Designing a minibinder against ferrous iron transport protein A

The binder covered a largely nonpolar stretch of beta strands, together with parts of the neighbouring helices, on ferrous iron transport protein A from a Clostridiales bacterium.

Target sequence: MPLTLMKPGETHVIRRISGPPDLRQRLGELGFVSGSDVTVVGGLGGDLILLVKGSRIALGQGMARHIHV

Starting binder, 91 residues: MSLAEEIYEEAKEFNGEFAENIKKKASSEKLEILGRVAAFLIMASPSLAKLALRLMKEVKSKEAIEKAISLVENDKDENVKKAVKELKKLR

Modelled complex:
Amino acid sequence: MPLTLMKPGETHVIRRISGPPDLRQRLGELGFVSGSDVTVVGGLGGDLILLVKGSRIALGQGMARHIHV
Amino acid sequence: MSLAEEIYEEAKEFNGEFAENIKKKASSEKLEILGRVAAFLIMASPSLAKLALRLMKEVKSKEAIEKAISLVENDKDENVKKAVKELKKLR
Repeated sequence: MPLTLMKPGETHVIRRISGPPDLRQRLGELGFVSGSDVTVVGGLGGDLILLVKGSRIALGQGMARHIHV
Repeated sequence: MSLAEEIYEEAKEFNGEFAENIKKKASSEKLEILGRVAAFLIMASPSLAKLALRLMKEVKSKEAIEKAISLVENDKDENVKKAVKELKKLR
């Protein structure tokens, strides 16, 4: 399921990270790895605030679309 | 530098697409949009929350401040609760 379909407050487990190797590495450095929980805190115009590993991370749509739950 | 540029520089530590999008919205003339921007920055991080409070001080609009409050007042994060207290002092 694409992350963008999650409602605020919902928590799901990350199943897969897609995209080019550099982008996948950057997402992994931020805590977005398979098996981690992710919660949507809020959104504005396609940008999302996500809670992962106890940290709030803001991502643009181009990066967020590569997170599959 | 301008407040919008400070917001950009702080936001790009997350990613450049977000920083470009939020900088553009922070330069809006629409008070509702500025309230939404302030709320989003407050939810994102403590450093962006400080810039959101400066944005609300510069706008000096009760409408924008109340919009921001309405969007974040129920957030349980302690940094967000602190920012809500500061927003309420500004209105």

The target's strands presented Leu44, Ile49, Ile57 and Ala58 for packing, with charged Asp47 and Arg56 alongside, while its helices supplied Arg26 and Met63. All structures and binding changes here were computed, with nothing measured at the bench. Each variant was made from, and compared with, the best binder so far, called the reference.

The first variant combined F14M, E17R and M43L. Binder Phe14 had rested on target Ile57 and Ala58, Glu17 had hydrogen-bonded to the target's Gly62 backbone, and Met43 had touched target Val41, Ile49 and Arg56. Predicted binding was greatly reduced. No reliable bound structure emerged to show which mutation was responsible.

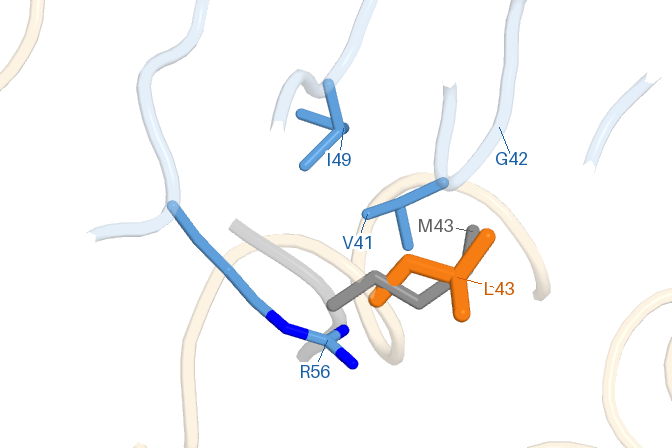
Binder mutation M43L, with the old side chain gray, the new one orange, and target Val41, Gly42, Ile49 and Arg56 blue. Here and below, any dashes link polar atoms that lie close in one sampled model; the description keeps to bonds found in a majority of the models.

E13A, N15F and F18A came next. Glu13 had bonded through its backbone to target Arg26, Asn15 had hydrogen-bonded to the target backbone at Ala58 and Gly60, and Phe18 had covered target Asp47 and Ala58. Predicted binding fell sharply, leaving the binder's placement uncertain. Losing a polar side chain, an aromatic ring, or both could explain this.

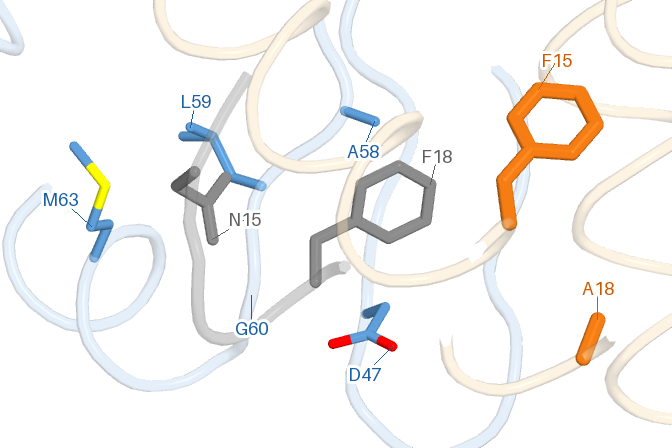
N15F and F18A near target Asp47, Ala58 and Gly60.

F14Y and E17N changed the ring on target Ile57 and Ala58 and the glutamate near target Asp47. Predicted binding improved, and this variant became the reference. Tyr14 hydrogen-bonded to the target's Arg56 backbone and still touched Ala58, while Asn17 met target Met63. The new bond, or relief of repulsion from Asp47, may have outweighed losses elsewhere, including the bonds from binder Asn15 to target Gly60 and binder Met43 to target Arg56.

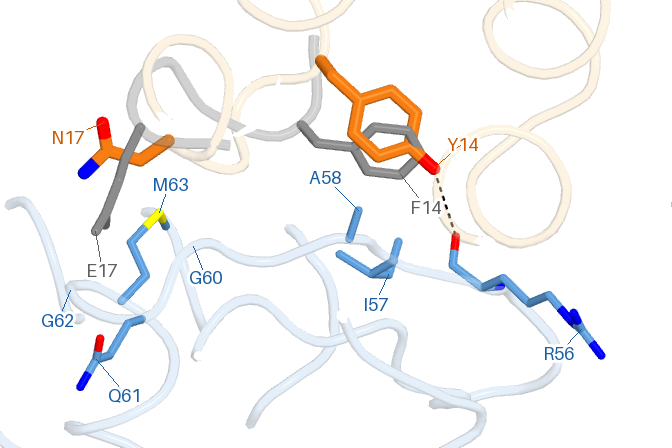
E17N and F14Y near target Arg56, Ala58 and Met63.

E13F, Y14F and N15D followed. In the new reference, Glu13 had no stable partner, Tyr14 bonded to target Arg56, and Asn15 bonded to target Arg26. Predicted binding improved again, and all three mutations were carried forward with Asn17. The Phe13 backbone bonded to target Arg26, Phe14 lay on target Ile57 and Ala58, and Asp15 touched target Leu59 and Met63 while bonding to the Gly60 backbone. Binder Met43 also regained its bond to target Arg56. Carboxylates accept hydrogen bonds from backbone amides well, so Asp15 may have helped, although its effect was not isolated.

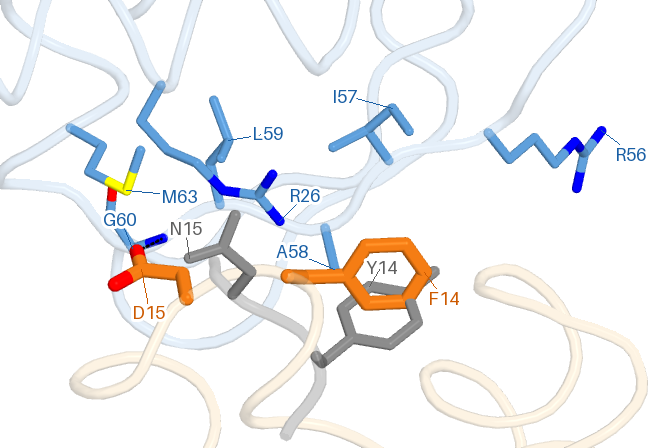
N15D and Y14F near target Arg26, Ile57, Ala58 and Gly60.

D15L and V37Y replaced the aspartate bonded to target Gly60 and a valine that only grazed target Leu44. The pair strongly reduced predicted binding and gave no dependable complex. Leucine's side chain cannot hydrogen-bond, and tyrosine may have crowded the interface.

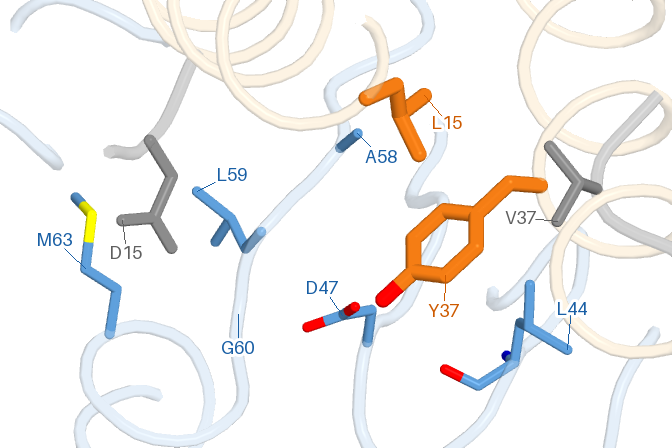
D15L and V37Y near target Leu44, Leu59 and Gly60.

Another variant carried F14W, F40S and M43Y. Phe14 had touched target Ile57 and Ala58, Phe40 had spanned target Gly43, Leu44, Asp47, Leu48 and Ile49, and Met43 had leaned on target Ile49. Predicted binding dropped steeply, with no clear docking arrangement. Serine probably left the broad patch uncovered, though either enlarged side chain could also have interfered.

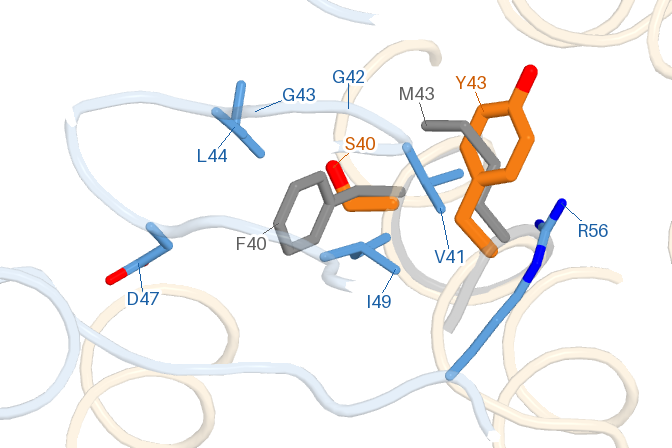
M43Y and F40S near target Gly43, Leu44 and Ile49.

F14Y, D15F and F40N altered the residues contacting target Ala58, Gly60 and the Leu44 patch, respectively. Predicted binding was much reduced, and the binder could not be placed reliably. Since Tyr14 had been tolerated earlier, the other two mutations were the likelier causes.

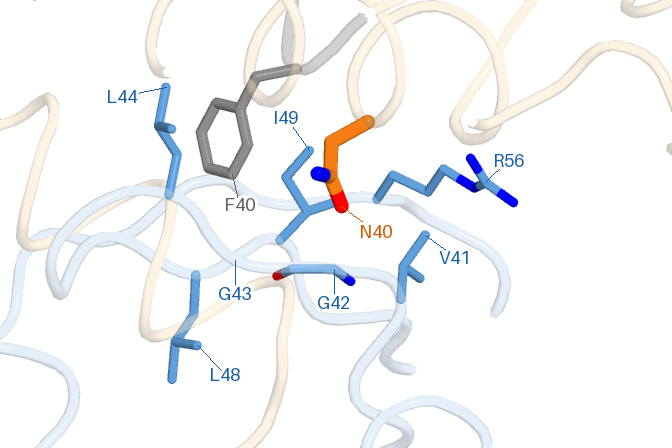
F40N near target Gly43, Leu44, Leu48 and Ile49.

F13W and F14D changed adjacent phenylalanines, one bonded through its backbone to target Arg26, the other lying on target Ile57 and Ala58. A large reduction in predicted binding followed. Neither new residue held a lasting contact, and binder Asp15 lost target Leu59 and Gly60, although binder Met43 reached target Gly42. A charge in place of the ring at position 14 may have unsettled the adjoining loop.

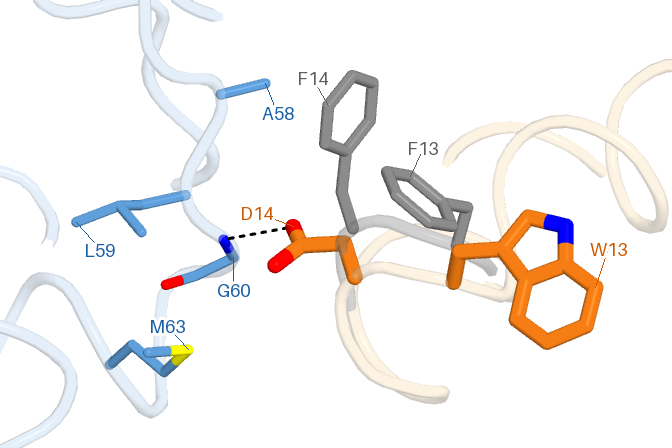
F14D and F13W near target Ala58, Leu59 and Gly60.

F18H and M43F replaced the ring on target Asp47 and Ala58 and the methionine on target Ile49. Predicted binding was heavily reduced, with no trustworthy bound structure. Histidine may have been too polar for its site, or phenylalanine too rigid to substitute for methionine.

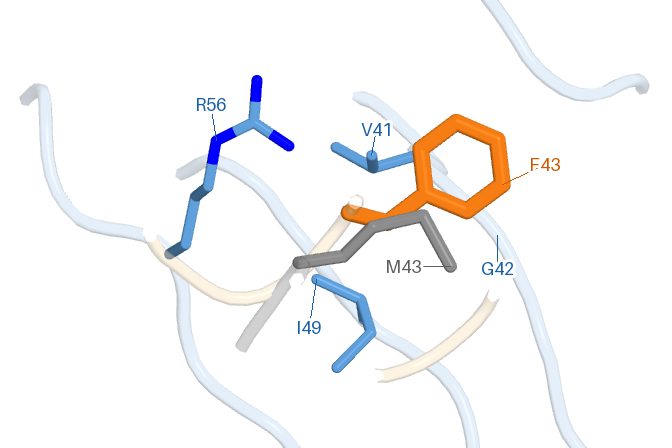
M43F near target Val41, Ile49 and Arg56.

N21W and V37W put tryptophans where Asn21 had hydrogen-bonded to target Asp47 and Val37 had brushed target Leu44. Predicted binding fell far below the reference's. The new contacts were uncertain, but excess bulk or the loss of asparagine's bond was a plausible cause.

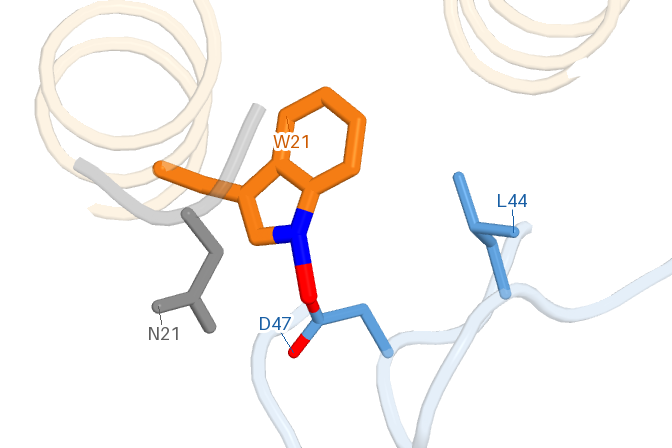
N21W near target Leu44 and Asp47.

F18N and F40H exchanged the rings covering target Ala58 and the Leu44 patch, both of which also touched target Asp47. This greatly reduced predicted binding, and no convincing complex formed. Smaller, more polar side chains probably covered the strands less well.

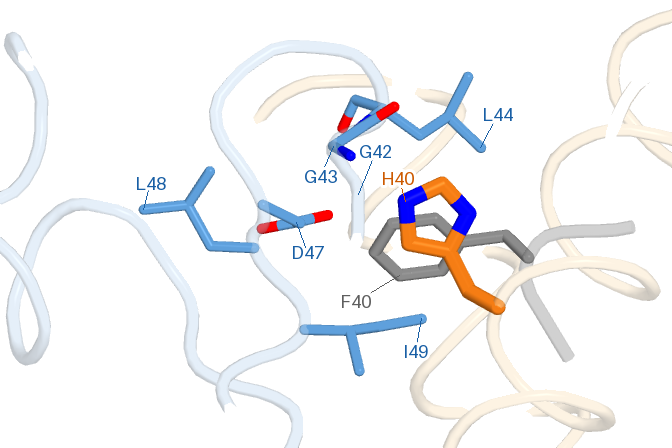
F40H near target Gly43, Leu44, Asp47 and Ile49.

R54K, E58K and K82E changed residues in the binder's fourth and sixth helices that had no persistent contact with the target. Predicted binding was essentially unchanged, and the reference was kept. The replacements made no lasting contacts either, which probably explains why even two charge reversals mattered little.

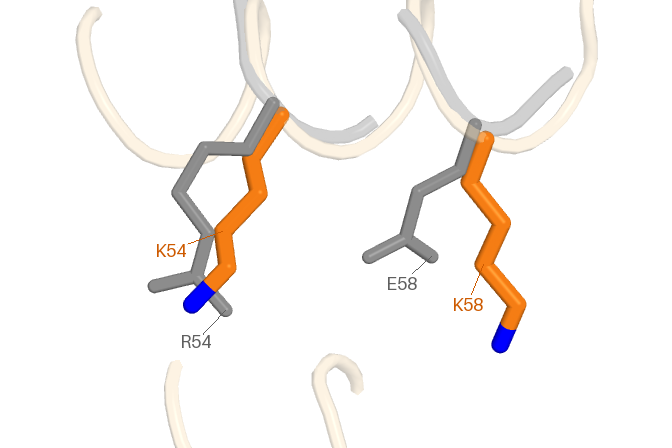
R54K and E58K, with no target residue near enough to draw.

D15T and M43I introduced beta-branched side chains where Asp15 had bonded to target Gly60 and Met43 had met target Ile49 and Arg56. The reduction in predicted binding was large, and the binder's position was unresolved. Branching close to the backbone may have fitted poorly at either site.

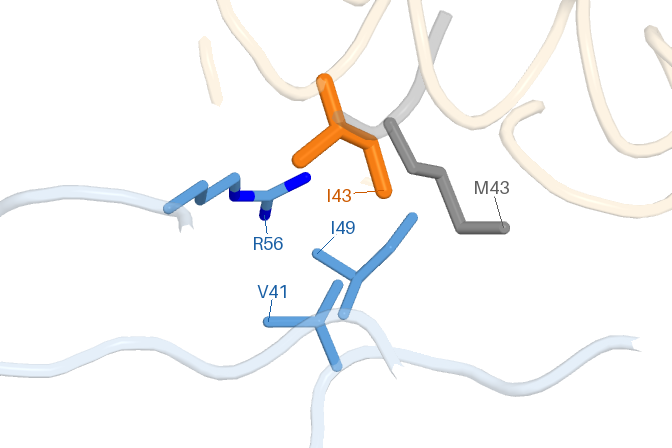
M43I near target Val41, Ile49 and Arg56.

F14M, D15F and F40Y revisited the contacts with target Ala58, Gly60 and the Leu44 patch. Predicted binding was sharply reduced, without a credible bound arrangement. Phenylalanine at position 15 again removed a hydrogen-bonding side chain, a possible cause, so the extra hydroxyl at position 40 could not be judged separately.

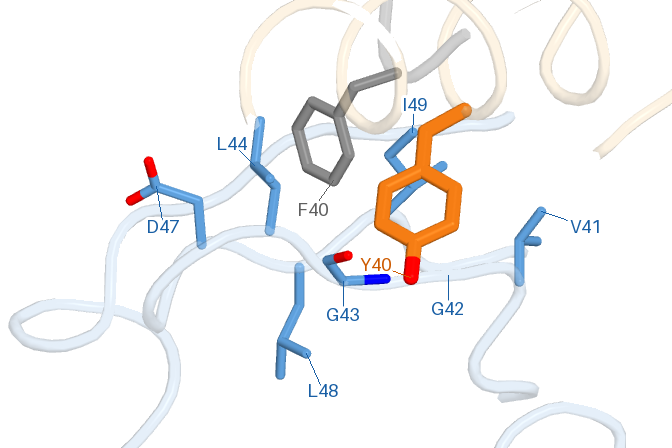
F40Y near target Gly43, Leu44, Asp47 and Ile49.

F13Y and F14L changed the residue whose backbone met target Arg26 and the ring on target Ile57 and Ala58. Together they severely reduced predicted binding. Tyr13 had no stable partner, Leu14 only skimmed target Ala58, and binder Arg36 and Ala44 lost target Leu44 and Ile49, respectively. Hydrophobicity alone may be insufficient at position 14, though Tyr13 could have contributed.

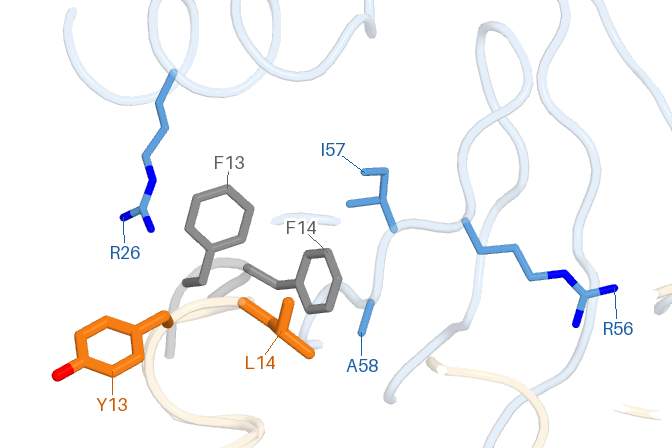
F14L and F13Y near target Arg26, Ile57 and Ala58.

F18Y, I22T and K25Y all lay in the binder's second helix. Phe18 had covered target Asp47 and Ala58, while Lys25 had rested on target Leu44 and Ile22 had scarcely reached it. Predicted binding was greatly reduced. Tyr18 touched target Ile49 and Ala58, Tyr25 kept target Leu44, Thr22 held no contact, and binder Ala44 lost target Ile49. These modest shifts did not clearly explain so large a drop.

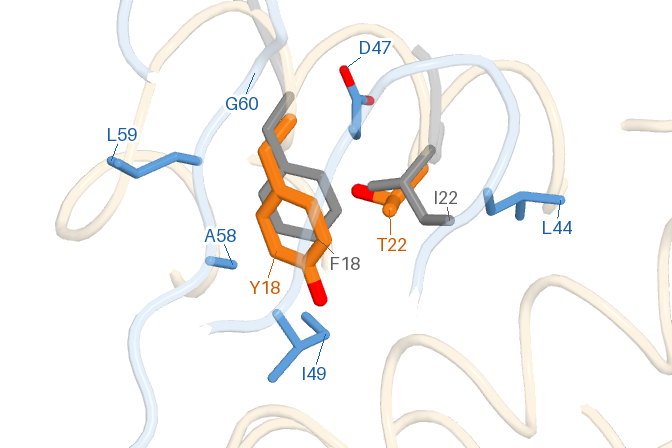
F18Y and I22T near target Leu44, Asp47, Ile49 and Ala58.

The best design overall was the fourth variant, which differed from the start by E13F, N15D and E17N. Its predicted binding was greatly improved over the starting binder's, and its interface was modelled with confidence.

Final sequence: MSLAEEIYEEAKFFDGNFAENIKKKASSEKLEILGRVAAFLIMASPSLAKLALRLMKEVKSKEAIEKAISLVENDKDENVKKAVKELKKLR

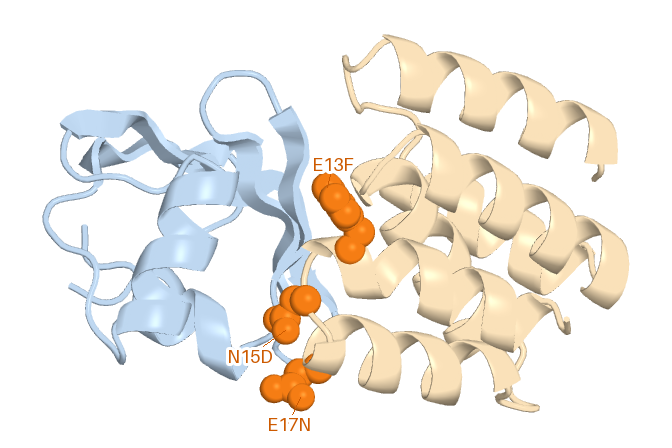
The final complex, with the target pale blue, the binder pale orange, and side chains that differ from the start as orange spheres.

For this target, the predictions favored phenylalanines lying across the strands: binder Phe14 on target Ile57 and Ala58, Phe18 on target Asp47 and Ala58, and Phe40 across the target's Leu44 and Ile49 patch. Flexible Met43 and small Ala44 of the binder completed the packing on Ile49, while its Lys25 and Arg36 flanked Leu44.

Around that core, they favored short polar side chains, with binder Asp15 bonding to target Gly60, Asn21 bonding to target Asp47, and a neutral asparagine at position 17. Binder Asp75 and Asp77 formed salt bridges with target Arg56, though neither was varied, and Phe13 engaged target Arg26 through its backbone.

The predictions argued against hydrophobic or branched residues at binder position 15, small or polar replacements for the three core rings, added bulk at 21 and 37, and replacing Met43. Because every variant carried several mutations, these preferences remain inferences from combinations.